# Reading the interface between a minibinder and a gas vesicle protein

The target is a gas vesicle protein from Mesorhizobium: MKHSVKDAREDPAEPYPRDAYLSTLVKFAEGNLEIGMTLFIRGTVIAGTMISGRKYFEELSRQMRSASIQGSSDPADLQDVLGRAMMDFADMYPKAGEESEPGSPPRSFLHLRNARIFQAANHLRSNGQLMRLRLDAVDGYFMGNIE

The starting design is a helical minibinder of 69 residues: SEEKNKRLIEMLEVMFEQMLENPEMGEIFEKEGVDKMKREFAEYAKKKGIEPVILQEFLEFLEEIDKKQ

The predicted pose of the binder on its target:
Amino acid sequence: MKHSVKDAREDPAEPYPRDAYLSTLVKFAEGNLEIGMTLFIRGTVIAGTMISGRKYFEELSRQMRSASIQGSSDPADLQDVLGRAMMDFADMYPKAGEESEPGSPPRSFLHLRNARIFQAANHLRSNGQLMRLRLDAVDGYFMGNIE
Amino acid sequence: SEEKNKRLIEMLEVMFEQMLENPEMGEIFEKEGVDKMKREFAEYAKKKGIEPVILQEFLEFLEEIDKKQ
């Protein structure tokens, strides 16, 4: 089977070229820079602070550990299990200063802290949320968090 | 620290200004190596009156994220 080149040329490795600038912002965030961002996604505006994937899962773990679960016979055990699972995901990310393994896929997601969702016709008011978004879903962006 | 984060963001914004004035700069970070990017940006930042300490801090940050590649 010698025609994997045909598949590569007919189907480029990515359906759409990655935005080098957005990818660079993600690299900076993975280097522990926290970047105010405004994103345009399918007619929706999402504004928040871009953070590393590690921070995202660490913060999610803390949120799960602080959650109250009514009716559970072992609420501390359940919160601990969920929190540990999120920390396992955080540990899949390189620590600051560590090199990504060669040949690793490009990062496909960005992560926001305190994300708020806006629509032009109606104000969708959301509490600040942790969000994980695919890079290829972003139609546009600029630096800066809309308050 | 929050102050360091703020200074790094300000420098990133200055780098974006340079890229708007010279779109070829956007490719240098990924293709030609950190030394050329640092030199080009350092010259631009000096023309903008950026304090040497802040400029050096950003250049060191560029080195750090480049080593992850």
């Amino acid at each position: 089977m010698k025609h994997s080149v045909k598949d590569a040329r007919e189907d480029p490795a990515e359906p759409y070229p990655r935005d080098a600038y957005l990818s660079t912002l993600v690299k900076f965030a993975e280097g522990n820079l926290e970047i105010g961002m405004t994103l345009f996604i399918r007619g929706t505006v999402i504004a928040g602070t871009m953070i590393s994937g590690r921070k995202y899962f660490e913060e999610l773990s803390r949120q799960m550990r602080s959650a109250s679960i009514q009716g559970s016979s072992d609420p501390a055990d359940l919160q601990d299990v969920l929190g540990r699972a999120m920390m396992d995901f955080a540990d899949m990310y390189p620590k600051a200063g560590e090199e990504s393994e060669p040949g690793s896929p490009p990062r496909s997601f960005l992560h926001l802290r305190n994300a708020r969702i806006f629509q032009a016709a109606n104000h969708l008011r959301s509490n600040g949320q942790l969000m994980r978004l695919r890079l290829d879903a972003v139609d546009g962006y600029f630096m800066g968090n809309i308050e | 620290s929050e102050e360091k984060n703020k200074r790094l963001i300000e420098m990133l914004e200055v780098m974006f200004e340079q890229m708007l004035e010279n779109p070829e700069m956007g490719e240098i970070f990924e293709k030609e190596g950190v030394d050329k990017m640092k030199r080009e940006f350092a010259e631009y930042a000096k023309k903008k009156g950026i304090e040497p300490v802040i400029l050096q801090e950003f250049l060191e940050f560029l080195e750090e994220i480049d080593k992850k590649q």

The site centers on a target helix that presents Y21, T24, L25, K27 and F28. Nearby lie the target's L33 and E34 in a loop, I35 and M143 in strands, and a loop stretch from P94 to S100. The binder meets this surface mainly with helices 1 and 4.

All structures and outcomes here come from a computational model, so they are plausible predictions that no experiment has checked. Each round makes one substitution in the working design, the highest-scoring binder up to that point.

## Round 1: L20->D

Q: Binder L20, in helix 1, has no lasting contact with the target. What happens when it becomes aspartate?

A: The variant scores above the start and becomes the working design. D20 hydrogen bonds to target Y21, with backbone atoms also taking part, so a short polar group probably suits this spot. Other contacts shift and may contribute: binder M15 gains target F28, for example, while binder I9 loses target I35.

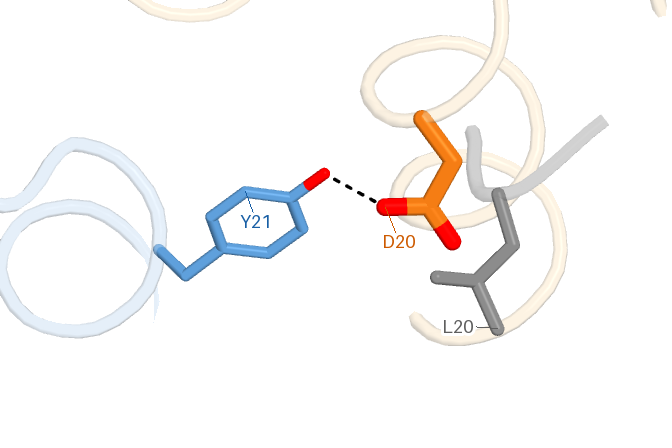
L20->D beside target Y21, with the old side chain in gray, the new one in orange and the target in blue. Dashes in these pictures mark polar contacts in a single prediction; the text counts only contacts that most of the models share.

## Round 2: D20->Y

Q: Binder D20 now hydrogen bonds to target Y21. How does tyrosine, which also has a polar tip, fare here?

A: It scores below the working design, so D20 stays. Binder Y20 only grazes target Y21, and the hydrogen bonds disappear. Its hydroxyl probably sits too far out to take over from the short carboxylate.

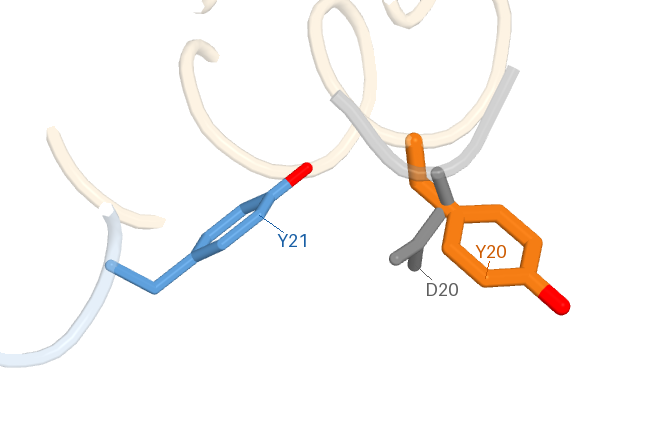
D20->Y, shown with target Y21.

## Round 3: I65->E

Q: In helix 4, binder I65 rests against target F28. What does glutamate do in its place?

A: The result scores far below the working design and is set aside. The model cannot place this binder reliably, leaving no new contacts to read. A likely cause is the cost of putting a charge where a nonpolar side chain covers an aromatic ring.

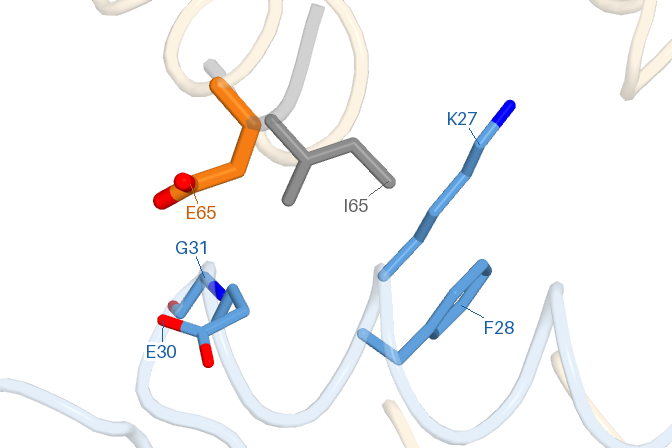
I65->E laid onto the working design's pose, near target K27, F28, E30 and G31.

## Round 4: I9->Y

Q: Binder I9, in helix 1, touches target L33. What follows from exchanging its branched side chain for tyrosine?

A: This variant scores far below the working design, and I9 remains. No dependable arrangement of the complex emerges. The large ring and its hydroxyl may fit poorly in the nonpolar space beside target L33.

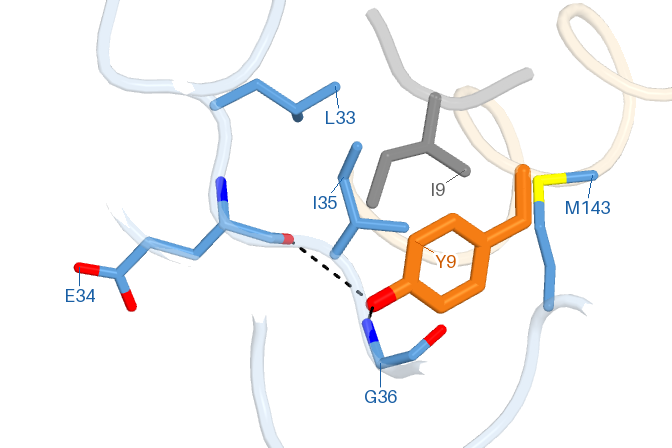
I9->Y with target L33, E34, I35 and M143.

## Round 5: N5->Y

Q: Early in helix 1, binder N5 touches target L33 and hydrogen bonds to the backbone of target E34. How does tyrosine compare?

A: Tyrosine scores far below asparagine, which is retained. The binder's placement becomes uncertain. A small amide can meet a backbone at close range, a geometry that tyrosine probably cannot reproduce.

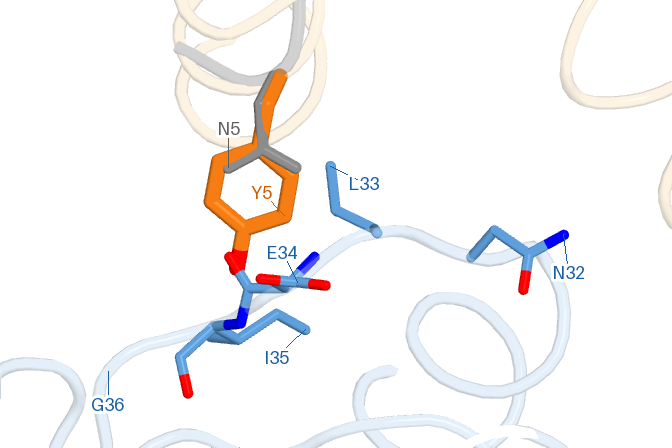
N5->Y superimposed on the working design's pose, beside target N32 through G36.

## Round 6: K68->M

Q: At the end of helix 4, binder K68 hydrogen bonds to the backbone of target E30 and has a backbone hydrogen bond with target S100. What if it becomes methionine?

A: The substitution scores above the working design and is carried forward. M68 nestles against target E30, G31, P94 and A96. Binder K67 also picks up target G97, while binder E30 loses a salt bridge to target R18. A flexible, uncharged chain seems to fill the space between the target's helix and loop well enough to outweigh the polar losses.

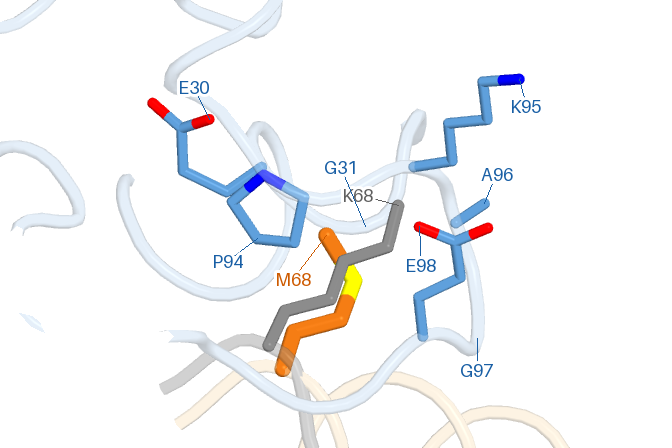
K68->M among target E30, G31 and P94 through E98.

## Round 7: F16->G

Q: From helix 1, binder F16 contacts target Y21, T24, L25 and M143. What is the effect of glycine here?

A: Glycine scores far below phenylalanine, so F16 stays. G16 makes only a glancing contact with target Y21, and binder D20 loses its hydrogen bonds to that residue. Removing the ring probably leaves a cavity, and glycine may also loosen the helix.

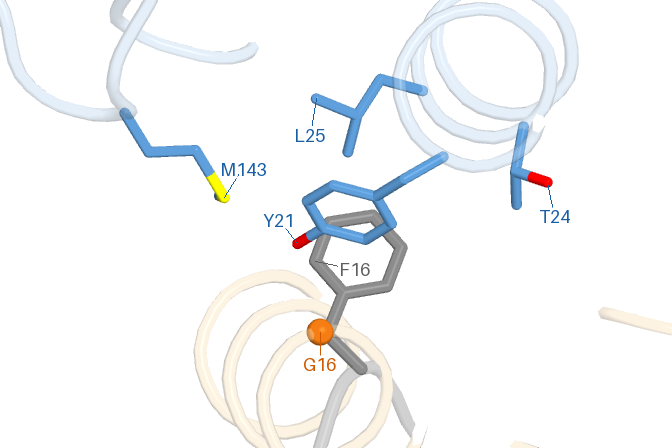
F16->G facing target Y21, T24, L25 and M143.

## Round 8: M19->W

Q: Binder M19, in helix 1, lies against target A20 and Y21. How does the design respond to tryptophan?

A: It scores above the working design and takes its place. W19 keeps both contacts and extends to target T24, although a backbone hydrogen bond between binder K67 and target S100 is lost. The broad indole ring likely helps by covering more of the target helix.

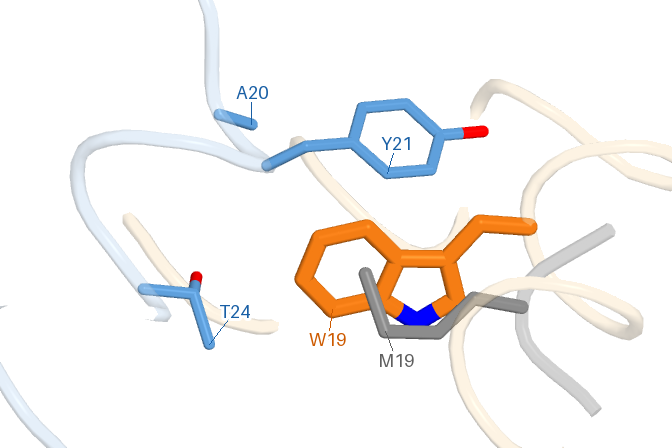
M19->W alongside target A20, Y21 and T24.

## Round 9: F16->Y

Q: Binder F16 still sits among target Y21, T24, L25 and M143. What does adding a hydroxyl to its ring do?

A: The tyrosine variant scores below the working design and is dropped. Yet Y16 retains those neighbors and adds a hydrogen bond to the backbone of target Y21, so the contacts alone do not explain the result. Burying the hydroxyl may cost more than the bond repays.

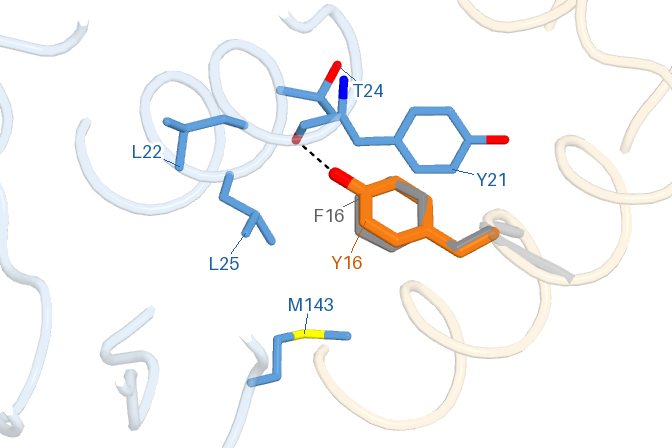
F16->Y with target Y21, L22, T24, L25 and M143.

## Round 10: K31->H

Q: Binder K31, in helix 2, has no consistent partner on the target. What comes of putting histidine there?

A: The two score about level, and K31 is kept. H31 finds no regular partner either, which suggests that this position matters little to the interface.

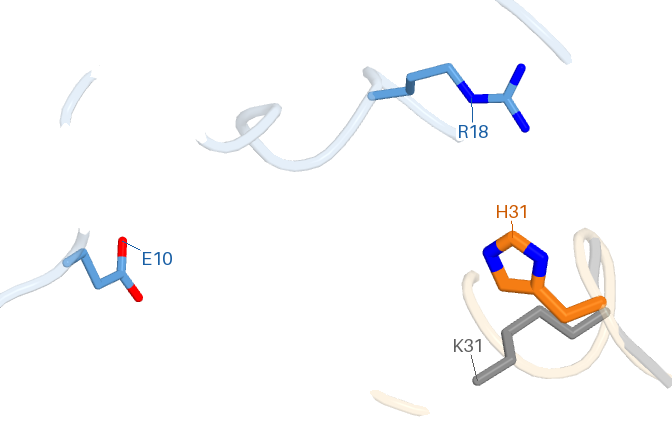
K31->H, shown with target E10 and R18.

## Round 11: K47->E

Q: In helix 3, binder K47 makes no sustained target contact. What happens when glutamate reverses its charge?

A: The variant scores about the same, leaving the working design unchanged. E47 is also away from the target, presumably too distant for its charge to count.

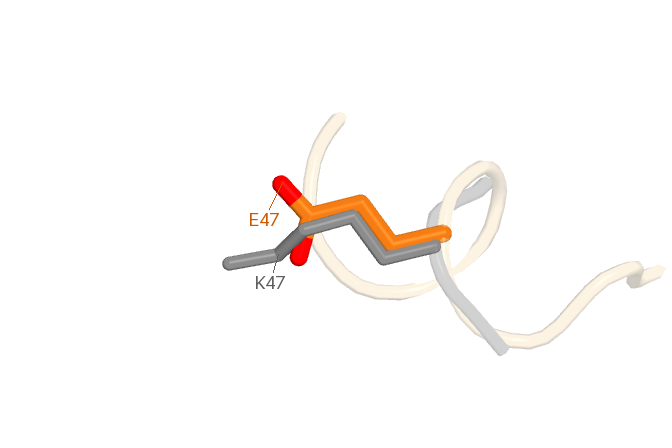
K47->E, with no target residue near enough to draw.

## Round 12: E13->D

Q: Binder E13, in helix 1, leans on target M143. How does the shorter aspartate perform?

A: It scores on a par with glutamate, which stays. D13 still reaches target M143, so either acidic side chain appears able to supply this contact.

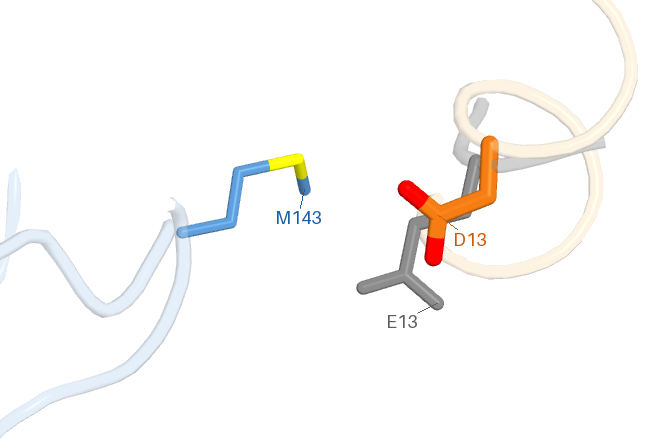
E13->D next to target M143.

## Round 13: F16->D

Q: What if aspartate replaces binder F16, the ring that meets target Y21, T24, L25 and M143?

A: This design scores far below the working design and is discarded. The model finds no trustworthy placement for it. In keeping with the glycine and tyrosine results, the pocket seems to favor nonpolar bulk, which a small charged group cannot provide.

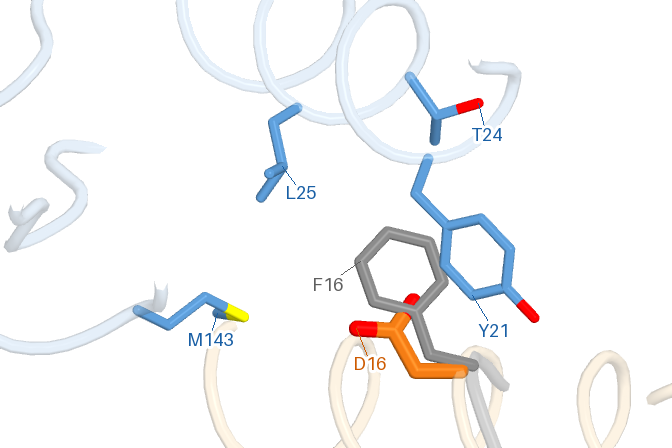
F16->D overlaid on the working design's pose, with target Y21, T24, L25 and M143.

## Round 14: I65->Y

Q: In the current working design, binder I65 contacts target K27. How does tyrosine fare at this helix 4 position?

A: It scores far below isoleucine, so I65 remains. Y65 touches target K27 and F28, but the whole binder shifts. Binder I9 and L12 gain target M143, while binder N5, I9 and E30 lose contacts with target E34, L33 and S23, respectively. The ring may be too large for the original fit. Together with round 3, this suggests a preference for a compact nonpolar side chain.

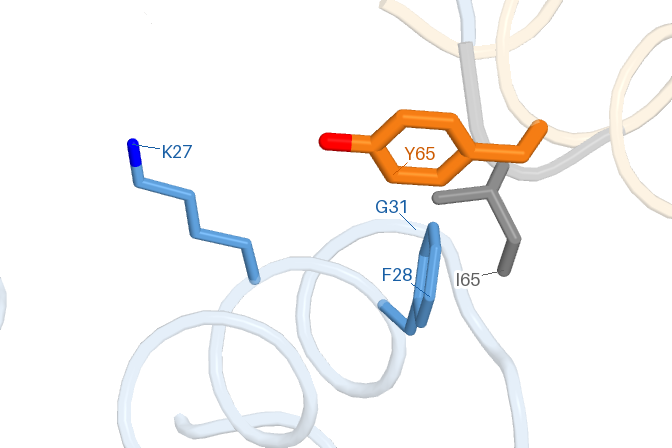
I65->Y near target K27, F28 and G31, with the old binder laid onto the new pose.

## Round 15: E64->R

Q: Binder E64, in helix 4, sits against G97 in the target's loop. What does arginine do here?

A: The variant scores roughly even with the working design, and E64 is retained. R64 only brushes target G97, and some other contacts rearrange. Charge at this position seems to make little difference.

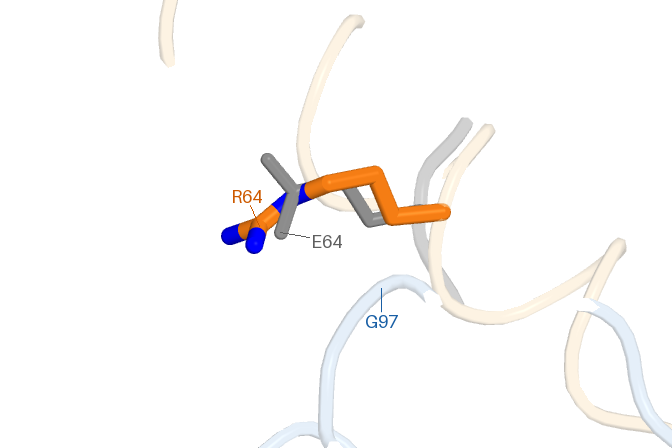
E64->R beside target G97.

## Round 16: L62->M

Q: Binder L62, also in helix 4, contacts target F28. How does methionine compare?

A: Neither scores clearly above the other, so L62 stays. M62 has only a faint contact with target F28, while binder F61 gains target L33 and binder K67 regains its backbone bond to target S100. These changes may offset one another.

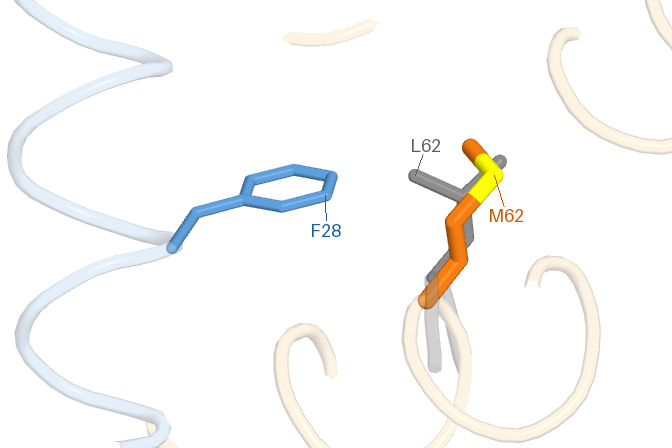
L62->M near target F28.

## The final design and what this target favors

The best design carries L20->D, K68->M and M19->W. It scores far above the start, and its interface is predicted with confidence.

Its sequence is: SEEKNKRLIEMLEVMFEQWDENPEMGEIFEKEGVDKMKREFAEYAKKKGIEPVILQEFLEFLEEIDKMQ

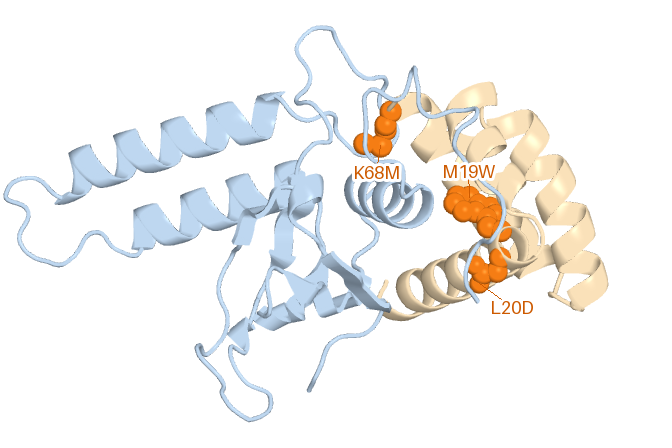
The whole final complex, with the target in pale blue, the binder in pale orange and the side chains changed from the start as orange spheres.

The predictions favor a nonpolar core against the target helix. Binder position 16 does best with phenylalanine, set among target Y21, T24, L25 and M143, and position 19 with a broad tryptophan ring. Binder L12, M15, F29, F58, F61 and L62 surround target F28, though of these only L62 is varied, and it tolerates methionine. Compact isoleucines suit binder positions 9 and 65, while methionine at 68 spans the target's helix and loop.

Around that core, the model prefers short hydrogen-bonding side chains: binder N5 for the backbone of target E34, and binder D20 for target Y21. The substitutions tried at binder positions 13, 31, 47 and 64 make little difference. For predicted binding, the choices to avoid in the binder are tyrosine at 5, 9, 16, 20 or 65, an acidic side chain at 16 or 65, and glycine at 16.